Target, a BD-FAE-like domain-containing protein from Nitratireductor: MVIYAHGGGWVKGSRKKVYSLPEWLTARGYVLVAIDYRKVPQTTIDGQVNDLSAAISWVRSNISRYGGDPSRIVLMGHSAGAHLVAMAAARNVAGSVRGVIPNDVQAYDMVAYAGMRGSLGYPYINAFGSDPNDWVRWSPVTYARRGSGFPPHLFLHSGSNGARRKALTNGYANLLKARGARAAVFDGGRYTHGSIARKLGQPGDPATVTIERFLAQVTR

Starting design, a 66-residue minibinder: MSLEEQEEELTRPLKEVFILIDFIDNRMIVTSARGDELIYRLTPSDDDDGERRKLRLTLIDVRRRR

The two are predicted to dock like this:
Amino acid sequence: MVIYAHGGGWVKGSRKKVYSLPEWLTARGYVLVAIDYRKVPQTTIDGQVNDLSAAISWVRSNISRYGGDPSRIVLMGHSAGAHLVAMAAARNVAGSVRGVIPNDVQAYDMVAYAGMRGSLGYPYINAFGSDPNDWVRWSPVTYARRGSGFPPHLFLHSGSNGARRKALTNGYANLLKARGARAAVFDGGRYTHGSIARKLGQPGDPATVTIERFLAQVTR
Amino acid sequence: MSLEEQEEELTRPLKEVFILIDFIDNRMIVTSARGDELIYRLTPSDDDDGERRKLRLTLIDVRRRR
């Protein structure tokens, strides 16, 4: 089964931003749980990770009476949602999951991002603020450096921001590998930030095929 | 298969395949594919770290399809 976290720069979006995911995943026999989470500034990124953790806990305890398999949970997210599922796994607050699919974000190491770009900009400044301690606190890399037992990850990145997005994505995947985790990266350089999510479920879409393979492998 | 068994299969509830979870104020709301709602109150509880608060879920209402 799949738990999906939407994007929207941590300040916007809703669980209705699911494009073709319900039709696609349910046709393949997956139960889909689409989550919302409270938005910045009503909450912080920590609060959003807590909302996600509460939703995962509910799924684990209850999904079997809805026909889902709580032993076969996969987390997926796009943009800000990709960051949040990566955070939940890195902090080990997701519990046991079979896989994590972060689809297209740069926010794995916000200190490195700020160094490469020269500053935080939109949308990151609105959610992460100007305090480097918050950048450290809300970067998945901070927790993955000291952790172990991480589930398999499939990262996707678009061509947006070119080499920086690729470098940050590959860097985090390599850190997870160094910590003993399975991690793969789909180079979606031909996609935009939006299209890498919107095209999911379309026949013959390479990102869709790659995700289907990963889902089948980790839910065995 | 008897006619009765076939009728029971046709009238059994469909498997829930798409579920929504919302967060509004201090509540978590689970909406099933049939439109039933489970409403939980969220209360903070500390974990071992104290900085990574865990949310406790308490079921406070159940609303059948509207």

The site centres on the target strand from L32 to D36, which pairs with the binder's first strand through backbone hydrogen bonds. On one side lies a target loop carrying R15 and K16, and on the other a helical surface bearing A54, A55, W58 and Y66. All structures and affinity changes here are computed, not measured.

The first design makes V30F and L38I, at neighbouring binder strands that both rest on target W58. It is expected to reduce affinity sharply. No reliable bound arrangement emerges, so contacts cannot show which change is responsible.

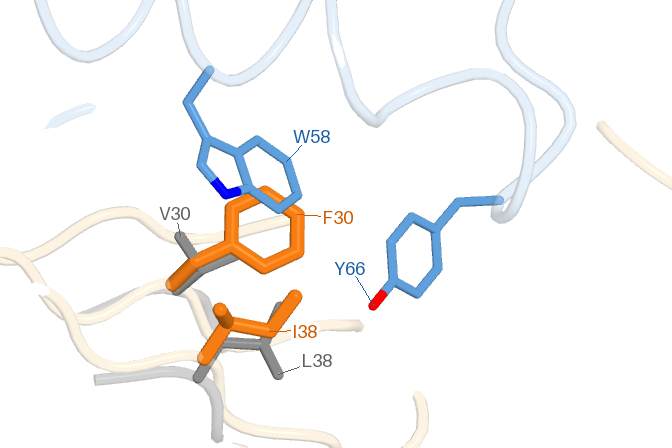
V30F and L38I beside target W58 and Y66, with old side chains gray, new ones orange and target residues blue. Each close-up shows one of several predicted models, with close polar atoms joined by dashes; the text follows the consensus of the predictions, so the two can differ.

The next design changes the pairing strand with I19H and L20K. Binder I19 touches target Y66, and L20 lies against target R15. Predicted affinity falls steeply. H19 keeps the backbone bonds and the Y66 contact, but K20 brings a positive charge close to R15. Repulsion is a likely cost, though the more polar histidine may contribute.

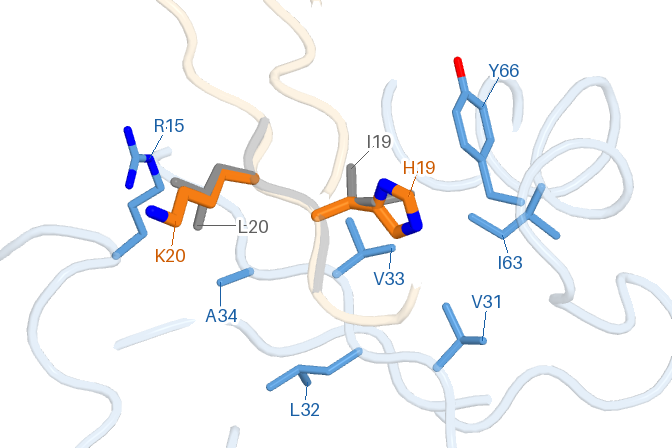
I19H and L20K with target R15, Y66 and V31 to A34.

F23Y and L57V come together. Binder F23 nestles among target D36, Y37, R38, D51, A54 and A55, while L57 meets target W58. The pair is expected to reduce affinity greatly, and the binder cannot be placed with confidence. The pocket may lack room for a hydroxyl, or valine may cover W58 poorly.

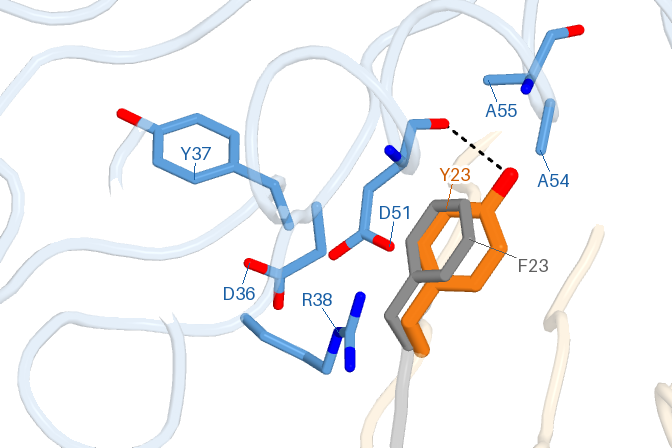
F23Y among target D36 to R38, D51, A54 and A55.

F23P alone replaces that same pocket-filling ring. A large loss of affinity is predicted, with no dependable pose. Proline probably cannot fill the space that phenylalanine occupies, and it also restricts the backbone.

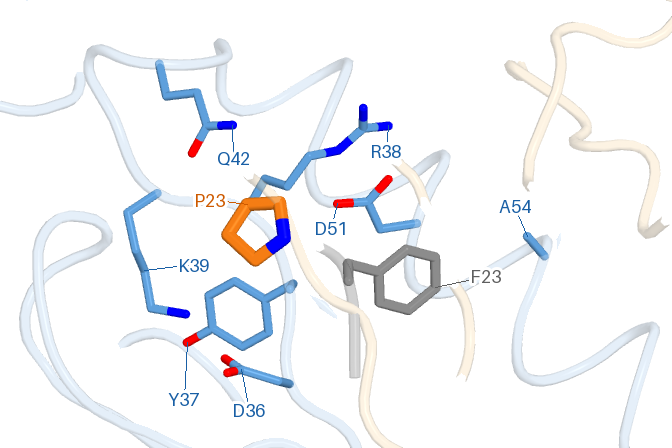
F23P laid onto the earlier design's pose, near target D36 to K39, D51 and A54.

V17P alters the residue just before the pairing strand, where valine touches target T26 and shares a backbone hydrogen bond with target L32. This is expected to enhance affinity, and it replaces the start as the working design. Proline keeps both contacts, and binder F23 gains a backbone bond to target D36. The rigid ring may hold the strand's entrance in a shape suited to pairing.

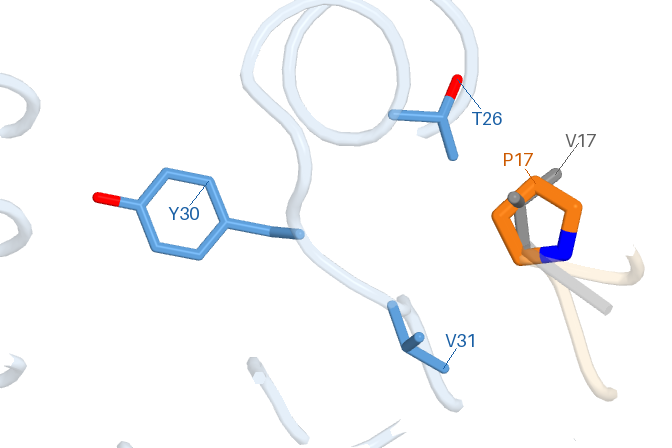
V17P next to target T26, Y30 and V31.

With P17 in place, F23P is tried on a phenylalanine that both fills its pocket and bonds to target D36. Expected affinity drops heavily, and the binder's position becomes uncertain. Besides lacking the aromatic ring, proline has no backbone NH to donate, which may add to the cost.

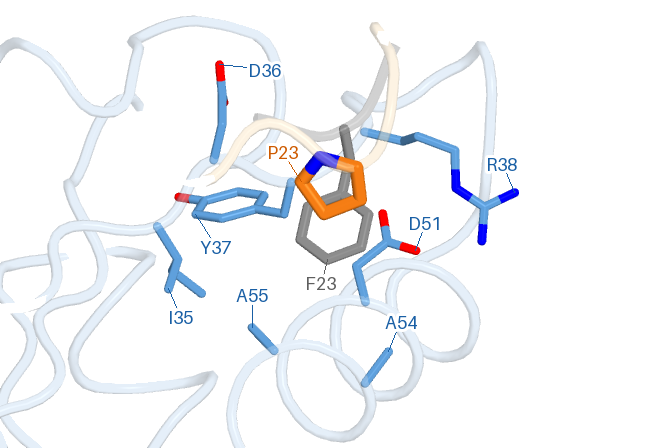
F23P with target I35 to R38, D51, A54 and A55.

Another design combines I19W and D22Y. Binder I19 contacts target Y66, while D22 forms a salt bridge with target R15 but sits near the like-charged target D36. The changes are expected to reduce affinity markedly. W19 adds contact with target V33, and Y22 lies against R15 and D36 without the salt bridge. The binder shifts, and its F23 loses target Y37 and A55, suggesting that the added bulk disturbs the pocket.

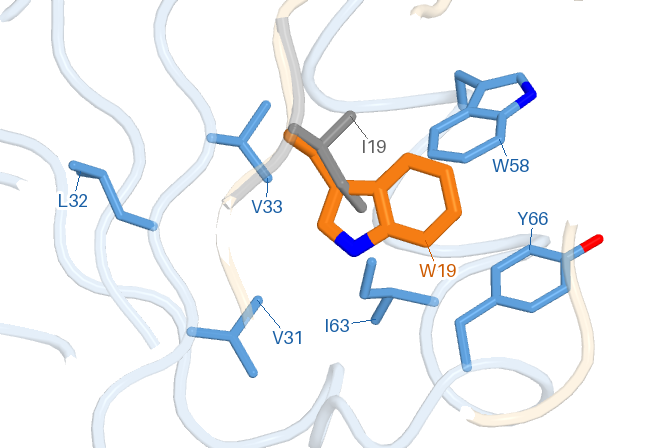
I19W among target V31 to V33, W58, I63 and Y66.

I21N changes a residue whose side chain meets target V33 and A55 and whose backbone pairs with target A34 and D36. Predicted affinity is far lower, and no convincing complex forms. Asparagine is close to isoleucine in size, so the likely trouble is a polar amide in a hydrophobic spot.

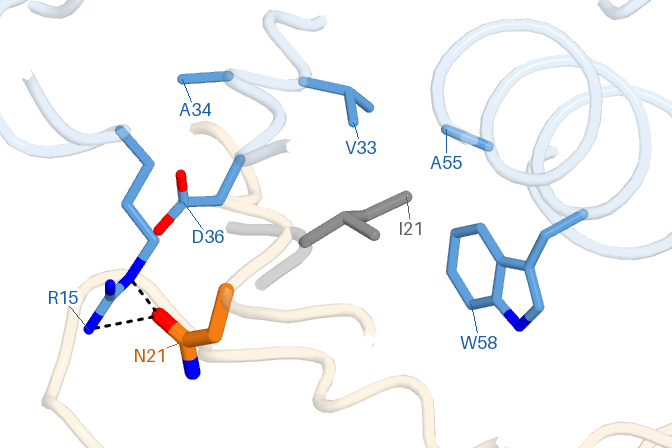
I21N near target V33, A34, D36, A55 and W58.

P17A and F23P replace the proline beside target T26 and the ring against target Y37, A54 and A55. Together they are expected to reduce affinity severely, leaving no trustworthy pose. F23P does as much alone, so little can be learned about alanine at 17.

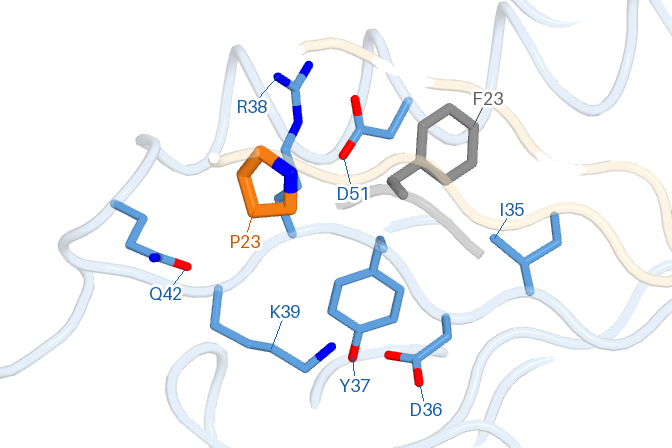
F23P overlaid on the earlier design's pose, with target I35 to K39, Q42 and D51.

R53Y changes an arginine on the binder's fourth strand that only grazes target N50. Expected affinity is about the same, and the change is not kept. Tyrosine makes fuller contact with N50, but covering this polar residue seems to be worth little.

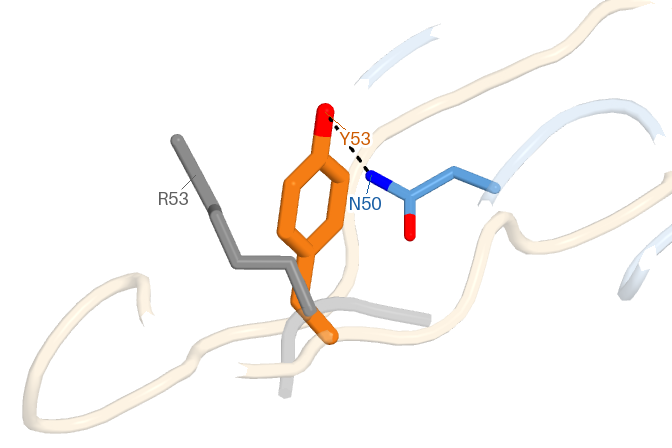
R53Y beside target N50.

E7W puts tryptophan on the binder's helix, where glutamate has no lasting contact with the target. Affinity is predicted to hold level, so E7 stays. The new ring reaches target N62, R65 and Y66 and hydrogen-bonds to Y66. The contacts do not explain why this brings no benefit.

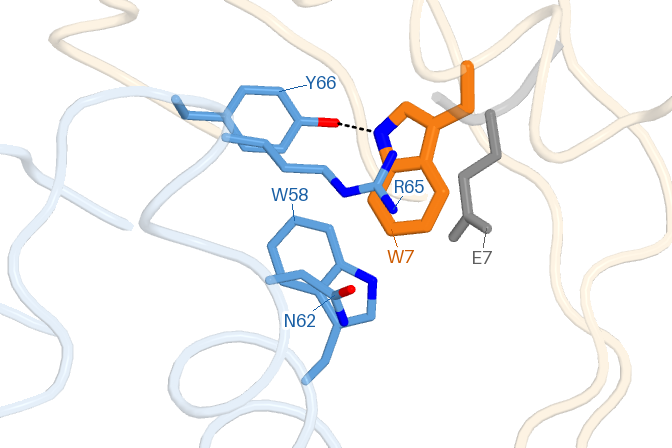
E7W with target W58, N62, R65 and Y66.

I21W and R53N replace the isoleucine against target V33 and A55 and the arginine that brushes target N50. The design is expected to reduce affinity greatly, and its placement is unresolved. Tryptophan may be too large to fit while the strands stay paired, although R53N is not tested separately.

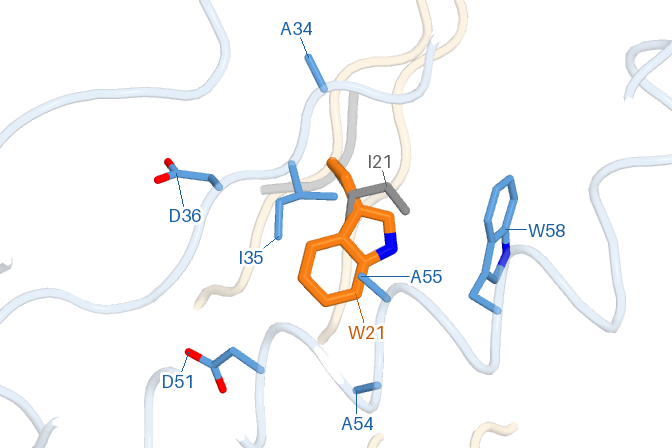
I21W among target A34 to D36, A54, A55 and W58.

F23R with L57V changes the binder's ring in the pocket by target D51 and its leucine on target W58. Predicted affinity plunges, and no clear pose remains. Arginine could in principle pair with D51, but its charge probably suits the pocket's alanines poorly. The share due to L57V is unknown.

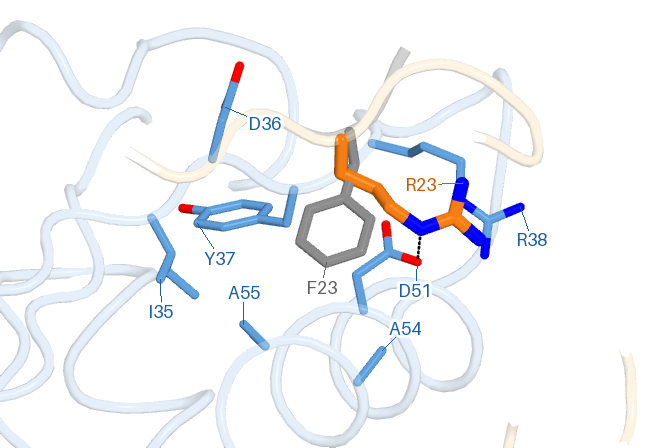
F23R with target I35 to R38, D51, A54 and A55.

F23Y is next paired with L55K. Both original residues touch target A54, and binder L55 also meets target N50. A steep reduction in affinity is expected, without a reliable complex to inspect. Each change brings a polar group toward A54, and either could be responsible.

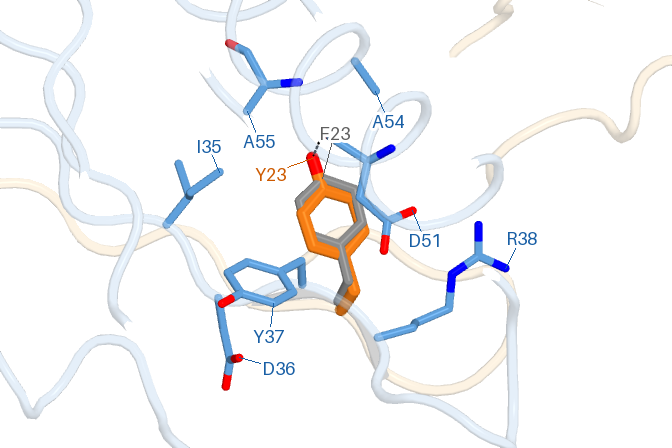
F23Y near target Y37, D51, A54 and A55.

E16S and L20E change a loop glutamate that skims target Y66 and the strand leucine against target R15. They are expected to enhance affinity, and both join P17 in the working design. S16 touches target T26 and G29 and hydrogen-bonds to the G29 backbone, while E20 forms salt bridges with target R15 and K16. The binder shifts, so that its E7 pairs with target R65 and its F23 and D25 let go of target R38. Charge complementarity is a plausible reason, consistent with the earlier L20K design, but neither change is isolated.

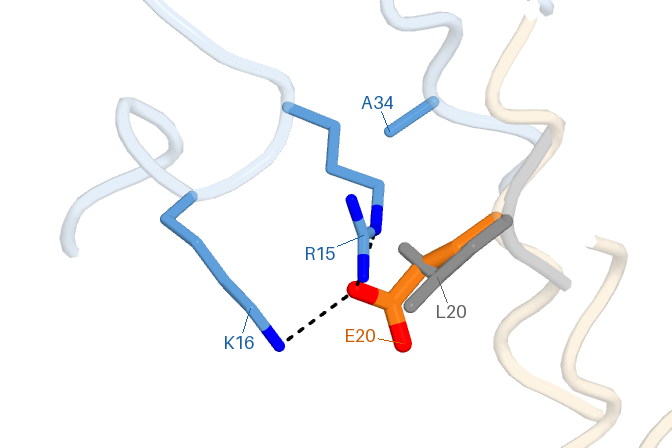
L20E beside target R15, K16 and A34.

On this background come F23P and R53E. Binder F23 bonds to target D36 and fills its pocket, while R53 now forms a salt bridge with target D51, close to the like-charged target R38. Predicted affinity falls far below that of the working design. P23 touches only D36, E53 has no steady partner, and binder I21 loses target A55. The emptied pocket probably matters, perhaps along with the lost salt bridge.

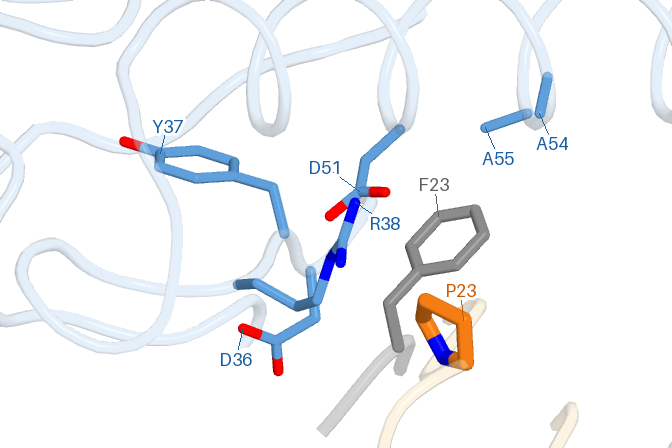
F23P among target D36 to R38, D51, A54 and A55.

T11I and F23P change a helix threonine lying on target R65 and Y66, along with the pocket phenylalanine. The design is expected to reduce affinity and is set aside. I11 keeps the threonine's partners, while P23 again touches only target D36. The loss is milder than in other F23P designs, for reasons the contacts do not reveal.

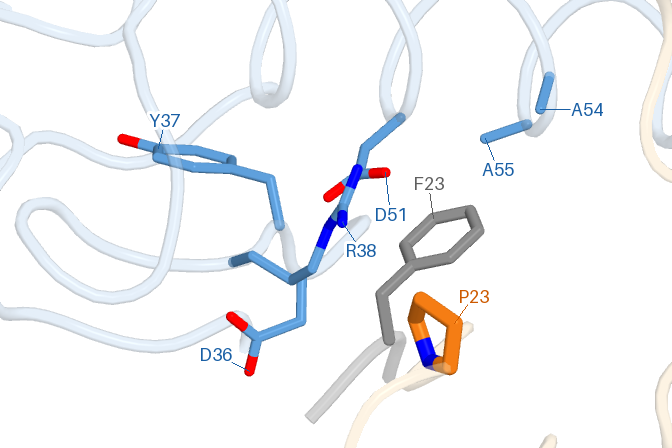
F23P shown with target D36, Y37, R38, D51, A54 and A55.

The best design overall carries E16S, V17P and L20E, has a confidently modelled interface, and is expected to enhance affinity greatly over the start: MSLEEQEEELTRPLKSPFIEIDFIDNRMIVTSARGDELIYRLTPSDDDDGERRKLRLTLIDVRRRR

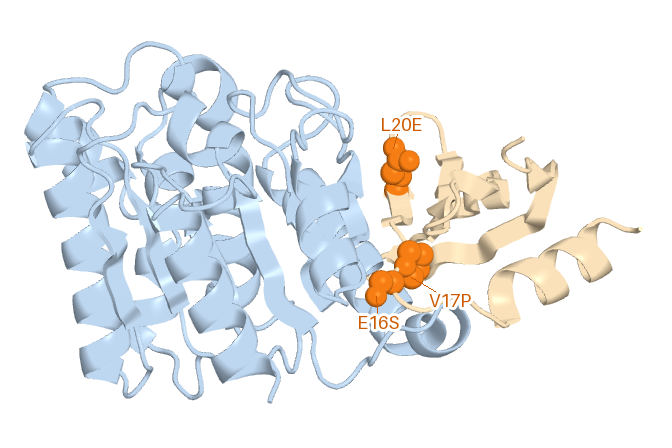
The whole final complex, with the target pale blue, the binder pale orange and side chains that differ from the start as orange spheres.

The predictions favor a binder whose backbone from 17 to 23 pairs with target L32 to D36, with proline at 17, isoleucine at 21 against target V33 and A55, and phenylalanine at 23 among target Y37, D51, A54 and A55. They also favor acidic side chains at binder 20 and 22, facing the target's R15 and K16 loop, and a small hydrogen-bonding residue at 16, though this evidence comes from paired changes. In the best design, hydrophobic binder residues cover target W58 (M28, L55 and L57) and target Y66 (L14, I19 and V30).

The predictions argue most directly against proline at binder 23 and asparagine at 21. Paired changes also warn against tyrosine or arginine at 23, positive charge at 20 or 55, and bulkier rings at 19, 21, 22 or 30. Extra aromatic contact from binder 7 or 53 brings no predicted gain in affinity.